# Changing a nanobody's interface with Immunity protein 8

The target is Immunity protein 8 from Bacteroidota: MEDFELWLEFENVDYSGSDVENEFCNIQVDLPDGRHYGINVWTYKFLNSAILQDEKSGNNLNGLYLPSPDLFVRELTRDCIEKVIADILRHGDIENVLNPSVIL

The starting nanobody, numbered sequentially along its chain: EVQLVESGGRLVRTGGSLRLSCAASGFISSIALMGWFRQAPGKEREVVAAIRIITGNSWHADSVKGRFTISRDNAKNTVYLQMNSLKPEDTAVYYCAARSPLEASREFFVYWGQGTQVTVSS

This is the structural model for those sequences.
Amino acid sequence: MEDFELWLEFENVDYSGSDVENEFCNIQVDLPDGRHYGINVWTYKFLNSAILQDEKSGNNLNGLYLPSPDLFVRELTRDCIEKVIADILRHGDIENVLNPSVIL
Amino acid sequence: EVQLVESGGRLVRTGGSLRLSCAASGFISSIALMGWFRQAPGKEREVVAAIRIITGNSWHADSVKGRFTISRDNAKNTVYLQMNSLKPEDTAVYYCAARSPLEASREFFVYWGQGTQVTVSS
């Protein structure tokens, strides 16, 4: 199927103290035709943790809102990200399934 | 927009202690990670310690383990670097840096302070 290459921030930067189910990262996707994408990814648990932190700190009107990432996943592992990107590509171009801001 | 302001750098004696502060301000919804870097004269900038703001999980470079401790006060949007048992080789400009969880580049830390000088004399 689709050949793509993944650069995963958690493989290329020291992520000491990370929890794969409660974390954020940046990823990049390269397609064989030269298309290149940068995608902000959060886990579902990280969203909940960020909301709680904003409530405590008063940020974003005490957690009333927050700017969103491009993609939510269950966990930040290479296996999970590979499966997710492959499934996204089955549905269409990455920028159309996610949003246009991911085009690099 | 995030602004980072370091403070607390000064001249101290070998074996002394010092606490650096970095206050974050601006239109920031969430900083997910903050860290301390240092650059000694003629050397490349190196990471000293970092902390995940949301969880409190931290790590320290081997060269400072047991001597330096990073910590946070989320109510003040501030992180600290407690520096104990200072040595002349700790002399450097110390920089605060931050990472937003919404960053889409390969640069991990994108927000930087102007730096605070720490000088450790014999």
């Amino acid at each position: 199927m689709e050949d793509f290459e993944l650069w995963l921030e958690f493989e290329n930067v020291d992520y000491s103290g990370s929890d794969v189910e409660n974390e954020f990262c940046n990823i990049q996707v390269d397609l064989p035709d030269g298309r290149h994408y940068g995608i902000n990814v959060w886990t579902y648990k990280f969203l909940n943790s960020a909301i709680l932190q904003d409530e405590k700190s008063g940020n974003n009107l005490n957690g009333l809102y927050l700017p969103s990432p491009d993609l939510f996943v269950r966990e930040l592992t290479r296996d999970c990200i590979e499966k997710v990107i492959a499934d996204i590509l089955r549905h269409g171009d990455i920028e159309n399934v996610l949003n246009p801001s991911v085009i690099l | 927009e995030v602004q980072l302001v370091e403070s607390g750098g000064r001249l101290v004696r070998t074996g002394g202690s010092l606490r650096l502060s970095c206050a974050a301000s601006g239109f920031i919804s969430s900083i997910a990670l903050m860290g301390w870097f240092r650059q000694a004269p003629g050397k490349e900038r190196e990471v000293v310690a970092a902390i995940r703001i949301i969880t409190g999980n931290s790590w320290h470079a081997d060269s400072v383990k047991g001597r330096f401790t990073i910590s946070r006060d989320n109510a003040k949007n501030t992180v600290y670097l407690q520096m104990n048992s200072l040595k002349p080789e700790d002399t450097a400009v110390y920089y605060c840096a931050a990472r937003s969880p919404l960053e889409a580049s390969r640069e991990f830390f994108v927000y930087w302070g102007q730096g605070t000088q720490v000088t450790v004399s014999s």

All structures and binding changes here come from a computational model, not from measurement.

## CDR2 and CDR3 contacts

In the starting binder, Ile54 rests against target Phe46, Ser49, Ala50 and Gln53, while Arg106 lies against target Trp7 and hydrogen-bonds to Gln28. Does Ile54Leu + Arg106Trp retain, exceed or fall short of this baseline's binding?

Prediction: It falls far short. The complex cannot be modelled reliably, so there are no contacts to explain the loss or assign it to either change.

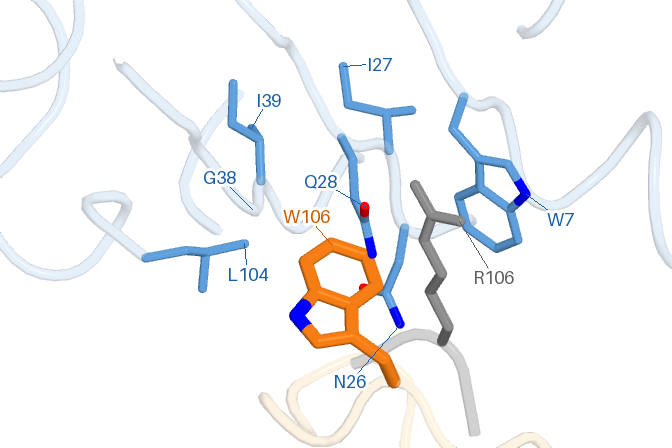
Arg106Trp near target Trp7 and Gln28, with the old side chain gray, the new one orange and target residues blue. Here and below, any dashes link polar atoms that lie close in one sampled model; some don't hold up in repeat predictions, and the text doesn't count them.

Binder Pro101 contacts target Phe24, Trp42 and Phe46, and its backbone hydrogen-bonds to Trp42. Is the Pro101Leu variant a stronger binder?

Prediction: Yes, stronger, and it becomes the baseline. Leucine keeps the Trp42 and Phe46 contacts without the hydrogen bond, and binder Thr55 now reaches Phe46 too. A larger hydrophobic side chain may fit this aromatic patch better.

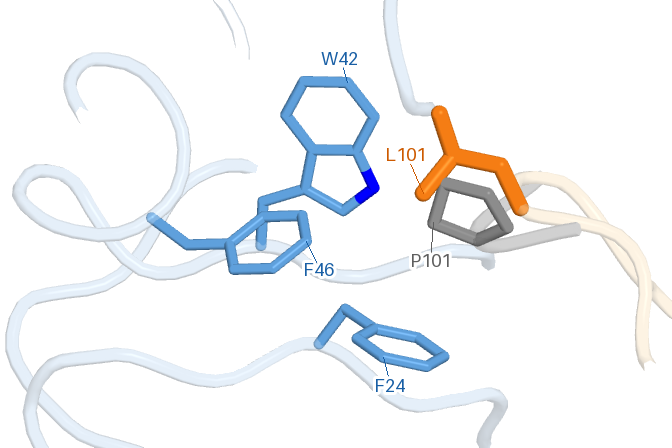
Pro101Leu beside target Phe24, Trp42 and Phe46.

Binder Phe108 lies across target Trp7, Glu9, Asn12 and Val13. Does Phe108Pro leave binding unchanged?

Prediction: No, binding goes up, and the change is kept. Proline only grazes target Glu9, Val13 and Tyr15, so contacts do not explain the gain. Its constrained backbone may help shape the loop.

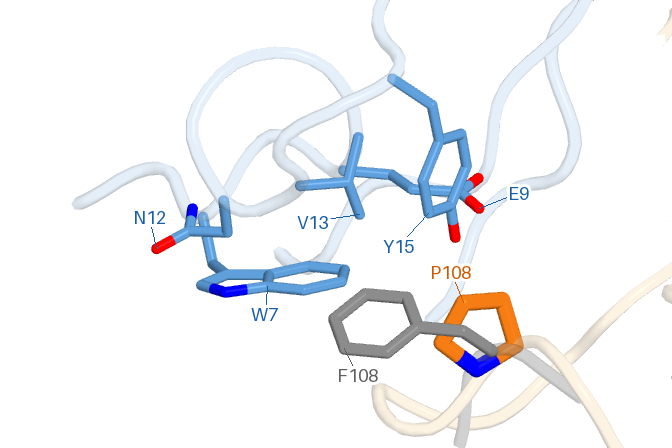
Phe108Pro with target Trp7, Glu9, Val13 and Tyr15.

Binder Arg99 forms a salt bridge with target Glu9 and leans on Phe24. Does Arg99Gln retain, exceed or fall short of the baseline's binding?

Prediction: It falls far short. Glutamine still meets Phe24 and hydrogen-bonds to Glu9, but a neutral amide is probably a poor substitute for the charge pair. Binder Leu102 also loses contacts.

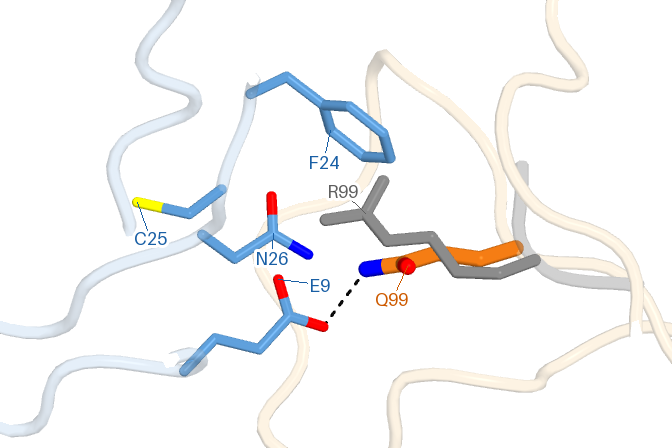
Arg99Gln near target Glu9 and Phe24.

Binder Arg52 pairs with target Glu23 and hydrogen-bonds to the Tyr15 backbone, while binder Ala104 only brushes target Asn26 and Gln28. Is Arg52Asn + Ala104Lys a stronger binder?

Prediction: Yes, stronger, and both changes carry forward. Asn52 hydrogen-bonds to Glu23. Lys104 forms a salt bridge with target Asp70, hydrogen-bonds to the backbones of target Gly38 and Ser101, and uses its own backbone to bond with Asn26 and Gln28. That network is a plausible source of the gain, though this design alone cannot separate the changes.

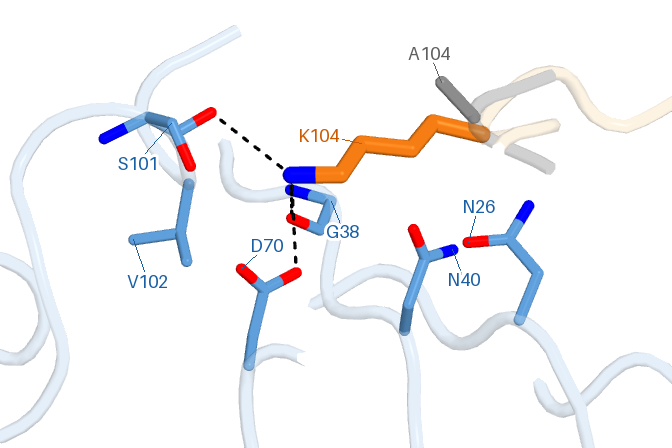
Ala104Lys among target Asn26, Gly38, Asp70 and Ser101.

Binder Ser29 touches target Asn59, Asn52 bonds to target Glu23, and the Glu103 backbone bonds to target Asn40. Does Ser29Asp + Asn52Thr + Glu103Asp leave binding unchanged?

Prediction: No, binding goes down. Those contacts survive, Thr52 adds one with target Phe24, and the Asp103 backbone also bonds to target Asn26. The contacts leave the decline unexplained.

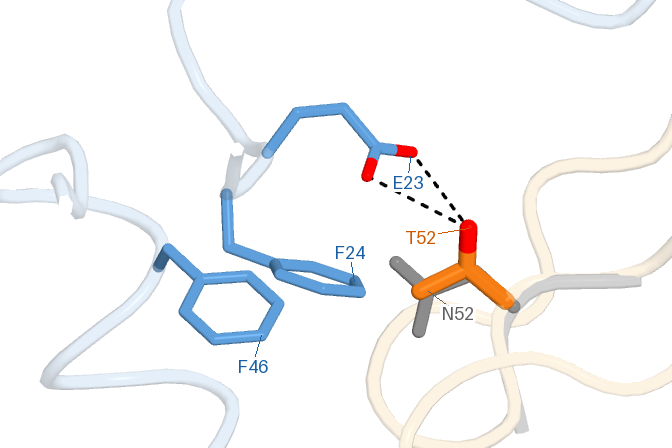
Asn52Thr beside target Glu23, Phe24 and Phe46.

Binder Arg99 pairs with target Glu9, which Pro108 grazes. Binder Arg106 meets target Trp7 and Gln28 and, in this baseline, forms a salt bridge with Asp30. Does Arg99Lys + Arg106Ser + Pro108Leu match, exceed or fall short of the baseline?

Prediction: It falls far short. Lys99 preserves its salt bridge and Leu108 contacts target Glu9 and Val13, but Ser106 hardly reaches Gln28, and binder Lys104 loses several hydrogen bonds. Shortening residue 106 is a likely contributor, though it is not isolated.

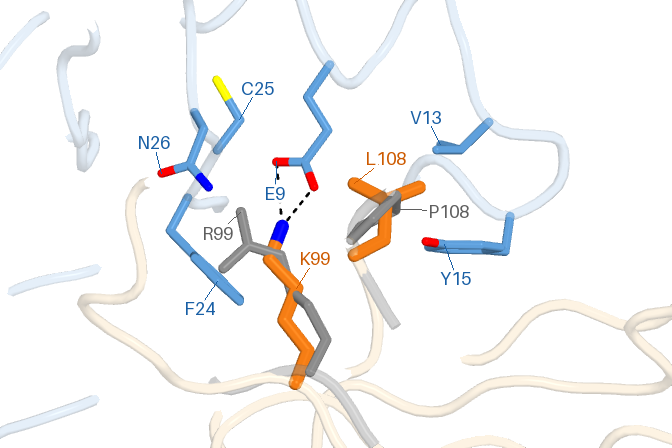
Arg99Lys + Pro108Leu near target Glu9, Val13 and Phe24.

## Around target Phe24 and Trp42

Binder Ala32 sits against target Phe24 and Leu33 against target Tyr15, while Leu102 only skims target Asn40. Is Ala32Gly + Leu33Met + Leu102Tyr a stronger binder?

Prediction: Yes, stronger, and this is the new baseline. Gly32 largely lets go of Phe24, and Met33 keeps the Tyr15 contact. Tyr102 settles against target Trp42 and Pro67 and hydrogen-bonds to the Pro67 backbone. An aromatic ring should suit those neighbors, but the credit belongs to the changes as a group.

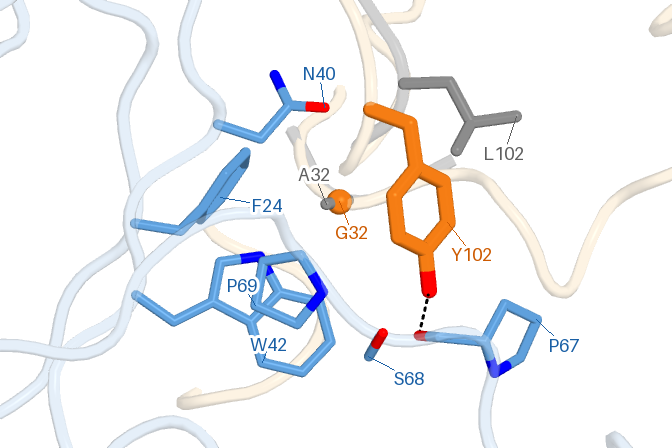
Leu102Tyr + Ala32Gly with target Phe24, Trp42 and Pro67.

Binder Ser100 lightly touches target Phe24, and Leu101 now spans target Phe24, Trp42 and Phe46. Does Ser100Gly + Leu101Ala leave binding unchanged?

Prediction: No, binding goes down. Ala101 gains a backbone hydrogen bond to Trp42 but cannot reach Phe46, while Gly100 stays marginal. Less hydrophobic coverage, a looser loop or both could be responsible.

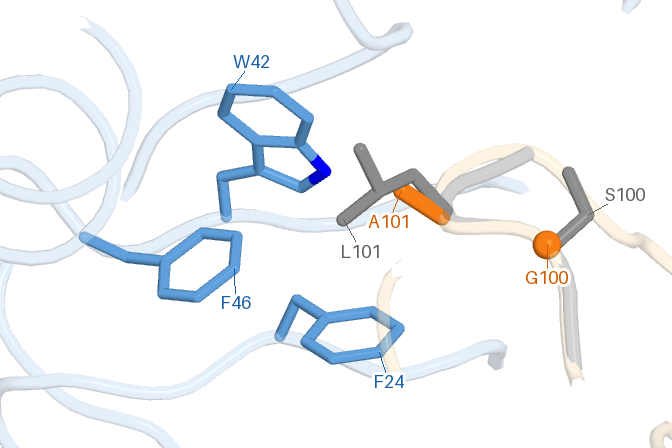
Ser100Gly + Leu101Ala beside target Phe24, Trp42 and Phe46.

Binder Gly32 makes only glancing contact with target Phe24. Does Gly32Arg retain, exceed or fall short of the baseline's binding?

Prediction: It falls short. Arginine reaches target Phe24 and Trp42 and forms a salt bridge with Asp54. Contacts disappear elsewhere, however, including the hydrogen bond from binder Asn74 to target Gln53. Making room for the bulky side chain may cost more than it returns.

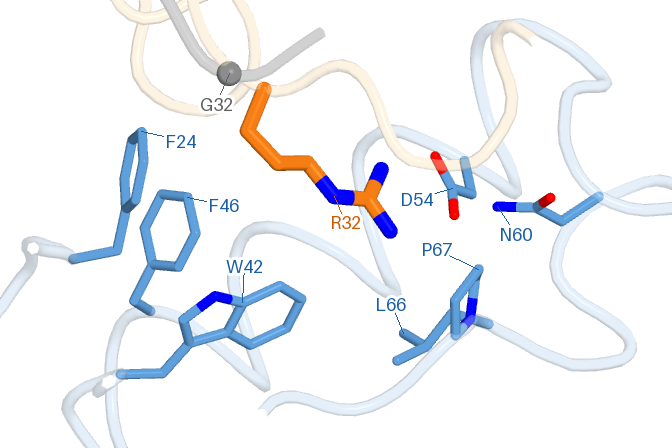
Gly32Arg near target Phe24, Trp42 and Asp54.

Binder Asn52 hydrogen-bonds to target Glu23. Is the Asn52Arg variant, which restores the starting residue, a stronger binder?

Prediction: No, it binds about as well, and Asn52 stays. Arginine recovers the Glu23 salt bridge and the bond to the target Tyr15 backbone without a net benefit. This suggests that Ala104Lys drives the earlier paired gain.

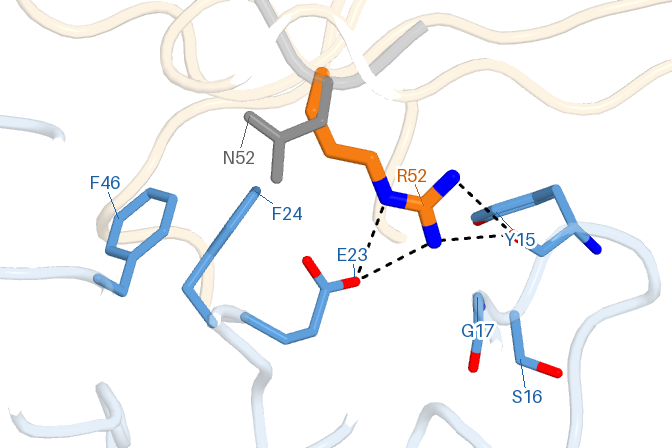
Asn52Arg beside target Tyr15 and Glu23.

## Along the CDR3 loop

Binder Tyr102 rests on target Trp42 and Pro67, the Glu103 backbone bonds to target Asn40, and Pro108 touches target Glu9. Does Tyr102Leu + Glu103His + Pro108Val leave binding unchanged?

Prediction: No, binding drops sharply. Leu102 makes only faint contacts, His103 keeps the backbone bond, and Val108 meets target Glu9, Val13 and Tyr15. Losing proline's constraint, tyrosine's packing or glutamate's charge could each contribute.

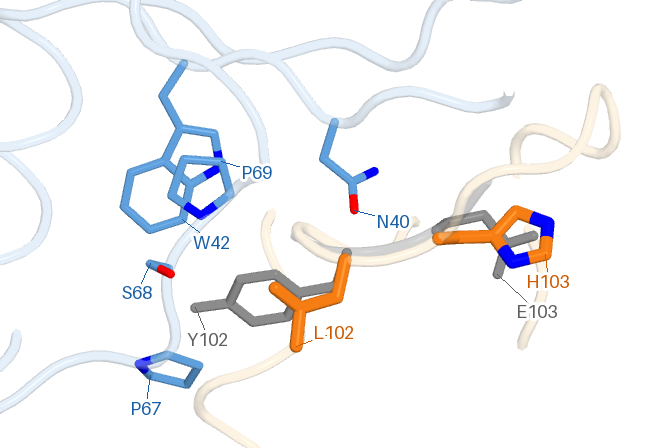
Tyr102Leu + Glu103His near target Asn40, Trp42 and Pro67.

Binder Pro108 contacts target Glu9, and its neighbor Phe109 lies against target Tyr15. Does Pro108Arg + Phe109Trp match, exceed or fall short of the baseline?

Prediction: It falls short. Arg108 adds a salt bridge with Glu9 and Trp109 stays on Tyr15, but binder Ala50 loses Tyr15 and binder Trp59 loses its bond to the target Asp14 backbone. Extra bulk or a less constrained loop may unsettle this region.

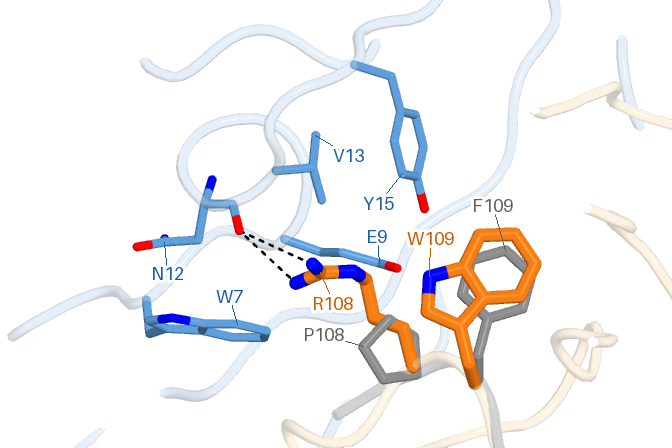
Pro108Arg + Phe109Trp with target Glu9, Val13 and Tyr15.

Binder Ile28 just brushes target Asn59, while Tyr102 engages target Trp42 and Pro67. Is Ile28Asn + Tyr102Gln a stronger binder?

Prediction: No, it binds about as well, so the baseline stands. Asn28 has no consistent target contact, and Gln102 only skims target Asn40. Unless Asn28 somehow compensates, tyrosine's contacts seem to matter less than the structure suggests.

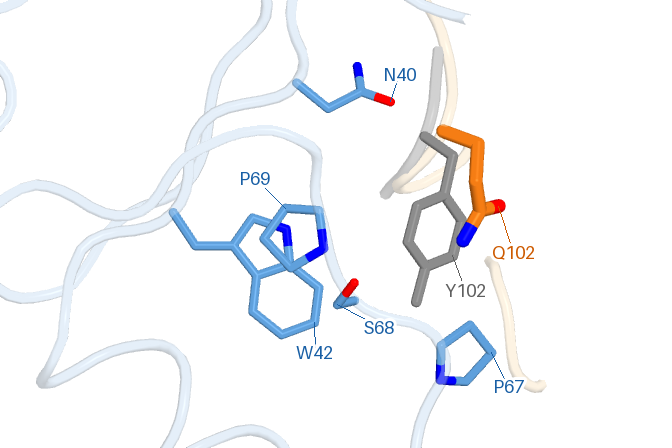
Tyr102Gln near target Asn40, Trp42 and Pro67.

Binder Lys104 pairs with target Asp70 and hydrogen-bonds to target Asn26, Gln28, Gly38 and Ser101. Does Lys104Val leave binding unchanged?

Prediction: No, binding goes down. Valine keeps the backbone bond to Gln28 and nestles against target Gly38, Ile39 and Asn40, but gives up the other polar links. Nonpolar packing apparently cannot replace them.

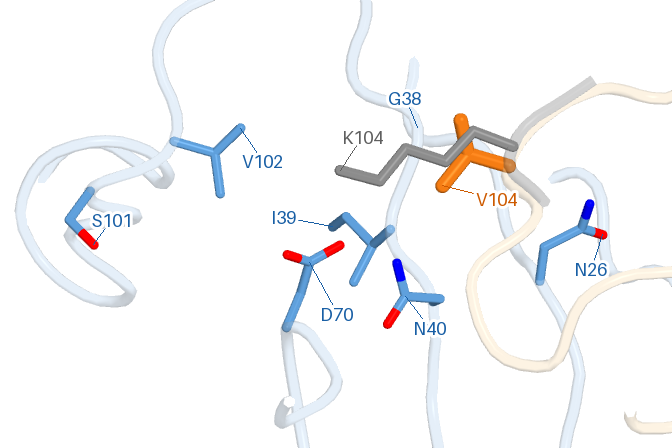
Lys104Val among target Gly38, Ile39, Asn40 and Asp70.

Binder Asn57 grazes target Asp19 and Asn22, Tyr102 lies on target Trp42 and Pro67, and Lys104 holds its network around target Asp70. Does Asn57Gly + Tyr102Leu + Lys104Arg retain, exceed or fall short of the baseline's binding?

Prediction: It falls short. Gly57 makes no lasting contact, and Leu102 shifts to target Asn40 and Pro69. Arg104 keeps the salt bridge but lacks the hydrogen bonds to target Gly38 and Ser101. Lysine's compact charged tip may fit better, although the other changes cloud the comparison.

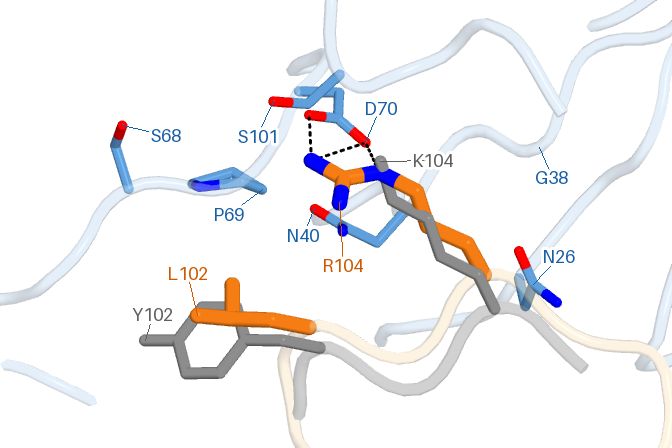
Lys104Arg + Tyr102Leu near target Asn40, Pro69, Asp70 and Ser101.

## The CDR2 and CDR1 flank

Binder Ile54 covers target Phe46, Ser49, Ala50 and Gln53, Leu101 sits on the target's aromatic patch, and the Glu103 backbone bonds to target Asn40. Is Ile54Leu + Leu101Ile + Glu103Asn a stronger binder?

Prediction: No, it is much weaker. Ile101 and Asn103 keep the same partners, while Leu54 loses target Ser49 and Ala50. Both designs containing Ile54Leu fare badly, hinting that isoleucine's branching suits this helix, but neither tests the change alone.

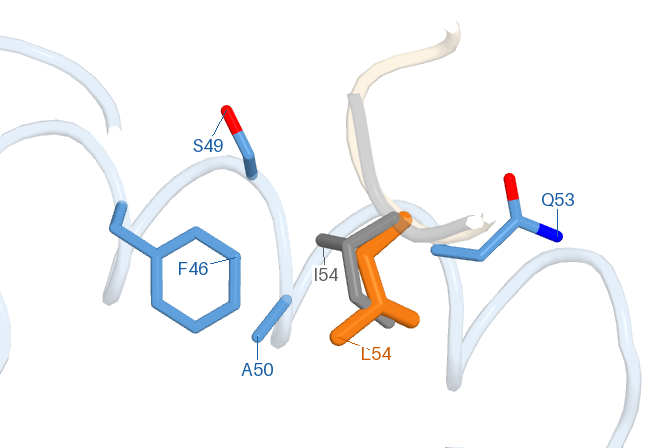
Ile54Leu against target Phe46, Ser49, Ala50 and Gln53.

The binder's own Ala50 touches target Tyr15. Does Ala50Ile leave binding unchanged?

Prediction: Yes, about unchanged, and alanine stays. Isoleucine contacts Tyr15 while binder Val47 stops doing so, perhaps trading one hydrophobic contact for another.

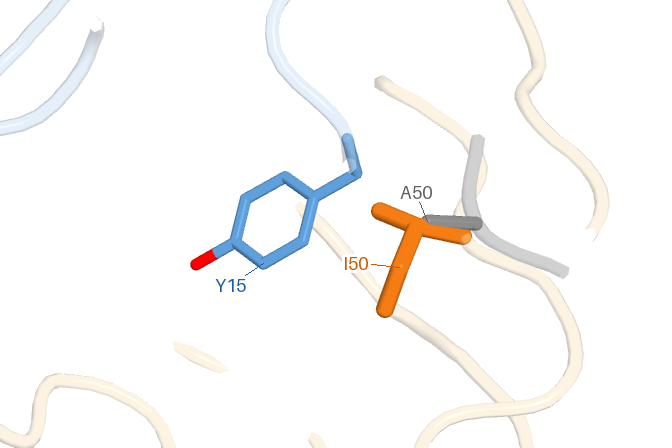
Ala50Ile beside target Tyr15.

Binder Ser29 rests against target Asn59. Does Ser29Asn retain, exceed or fall short of the baseline's binding?

Prediction: It roughly retains it, and the change is not kept. Asparagine touches the same residue, suggesting that either neutral polar side chain will do.

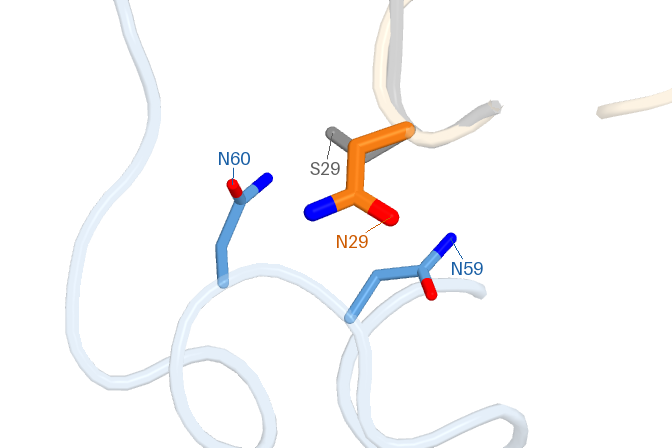
Ser29Asn near target Asn59 and Asn60.

## The whole interface

The best design combines Ala32Gly + Leu33Met + Arg52Asn + Pro101Leu + Leu102Tyr + Ala104Lys + Phe108Pro. It is predicted to bind far better than the starting nanobody, with a confidently modelled interface.

Its sequence is: EVQLVESGGRLVRTGGSLRLSCAASGFISSIGMMGWFRQAPGKEREVVAAINIITGNSWHADSVKGRFTISRDNAKNTVYLQMNSLKPEDTAVYYCAARSLYEKSREPFVYWGQGTQVTVSS

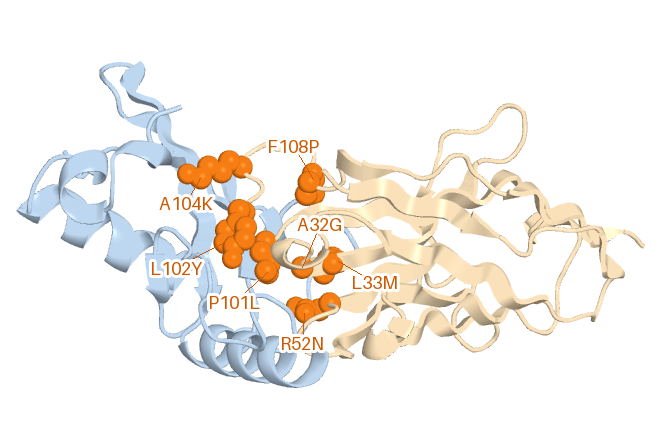
The final complex, with the target pale blue, the binder pale orange and side chains that differ from the start as orange spheres.

The predictions favor well-placed positive charges in the binder's CDR3: Arg99 opposite target Glu9, and Lys104 reaching target Asp70 and the nearby backbone. They also favor leucine at 101, covering target Phe24, Trp42 and Phe46, and proline at 108, possibly for loop shape. Binder Ile54 on the target helix and Arg106 by target Trp7 and Gln28 look worth keeping, though that evidence comes only from combined changes.

The binder has more freedom elsewhere. Predicted binding is similar with asparagine or arginine at 52, alanine or isoleucine at 50, and serine or asparagine at 29. Position 102 appears to accept glutamine as well as tyrosine.

The predictions argue against removing the charge at 99 or 104, shrinking 100 and 101 together, or putting arginine at 32. A new salt bridge alone is no reason to keep a change, since the designs adding one at 32 or 108 lose contacts elsewhere and are predicted to bind more weakly.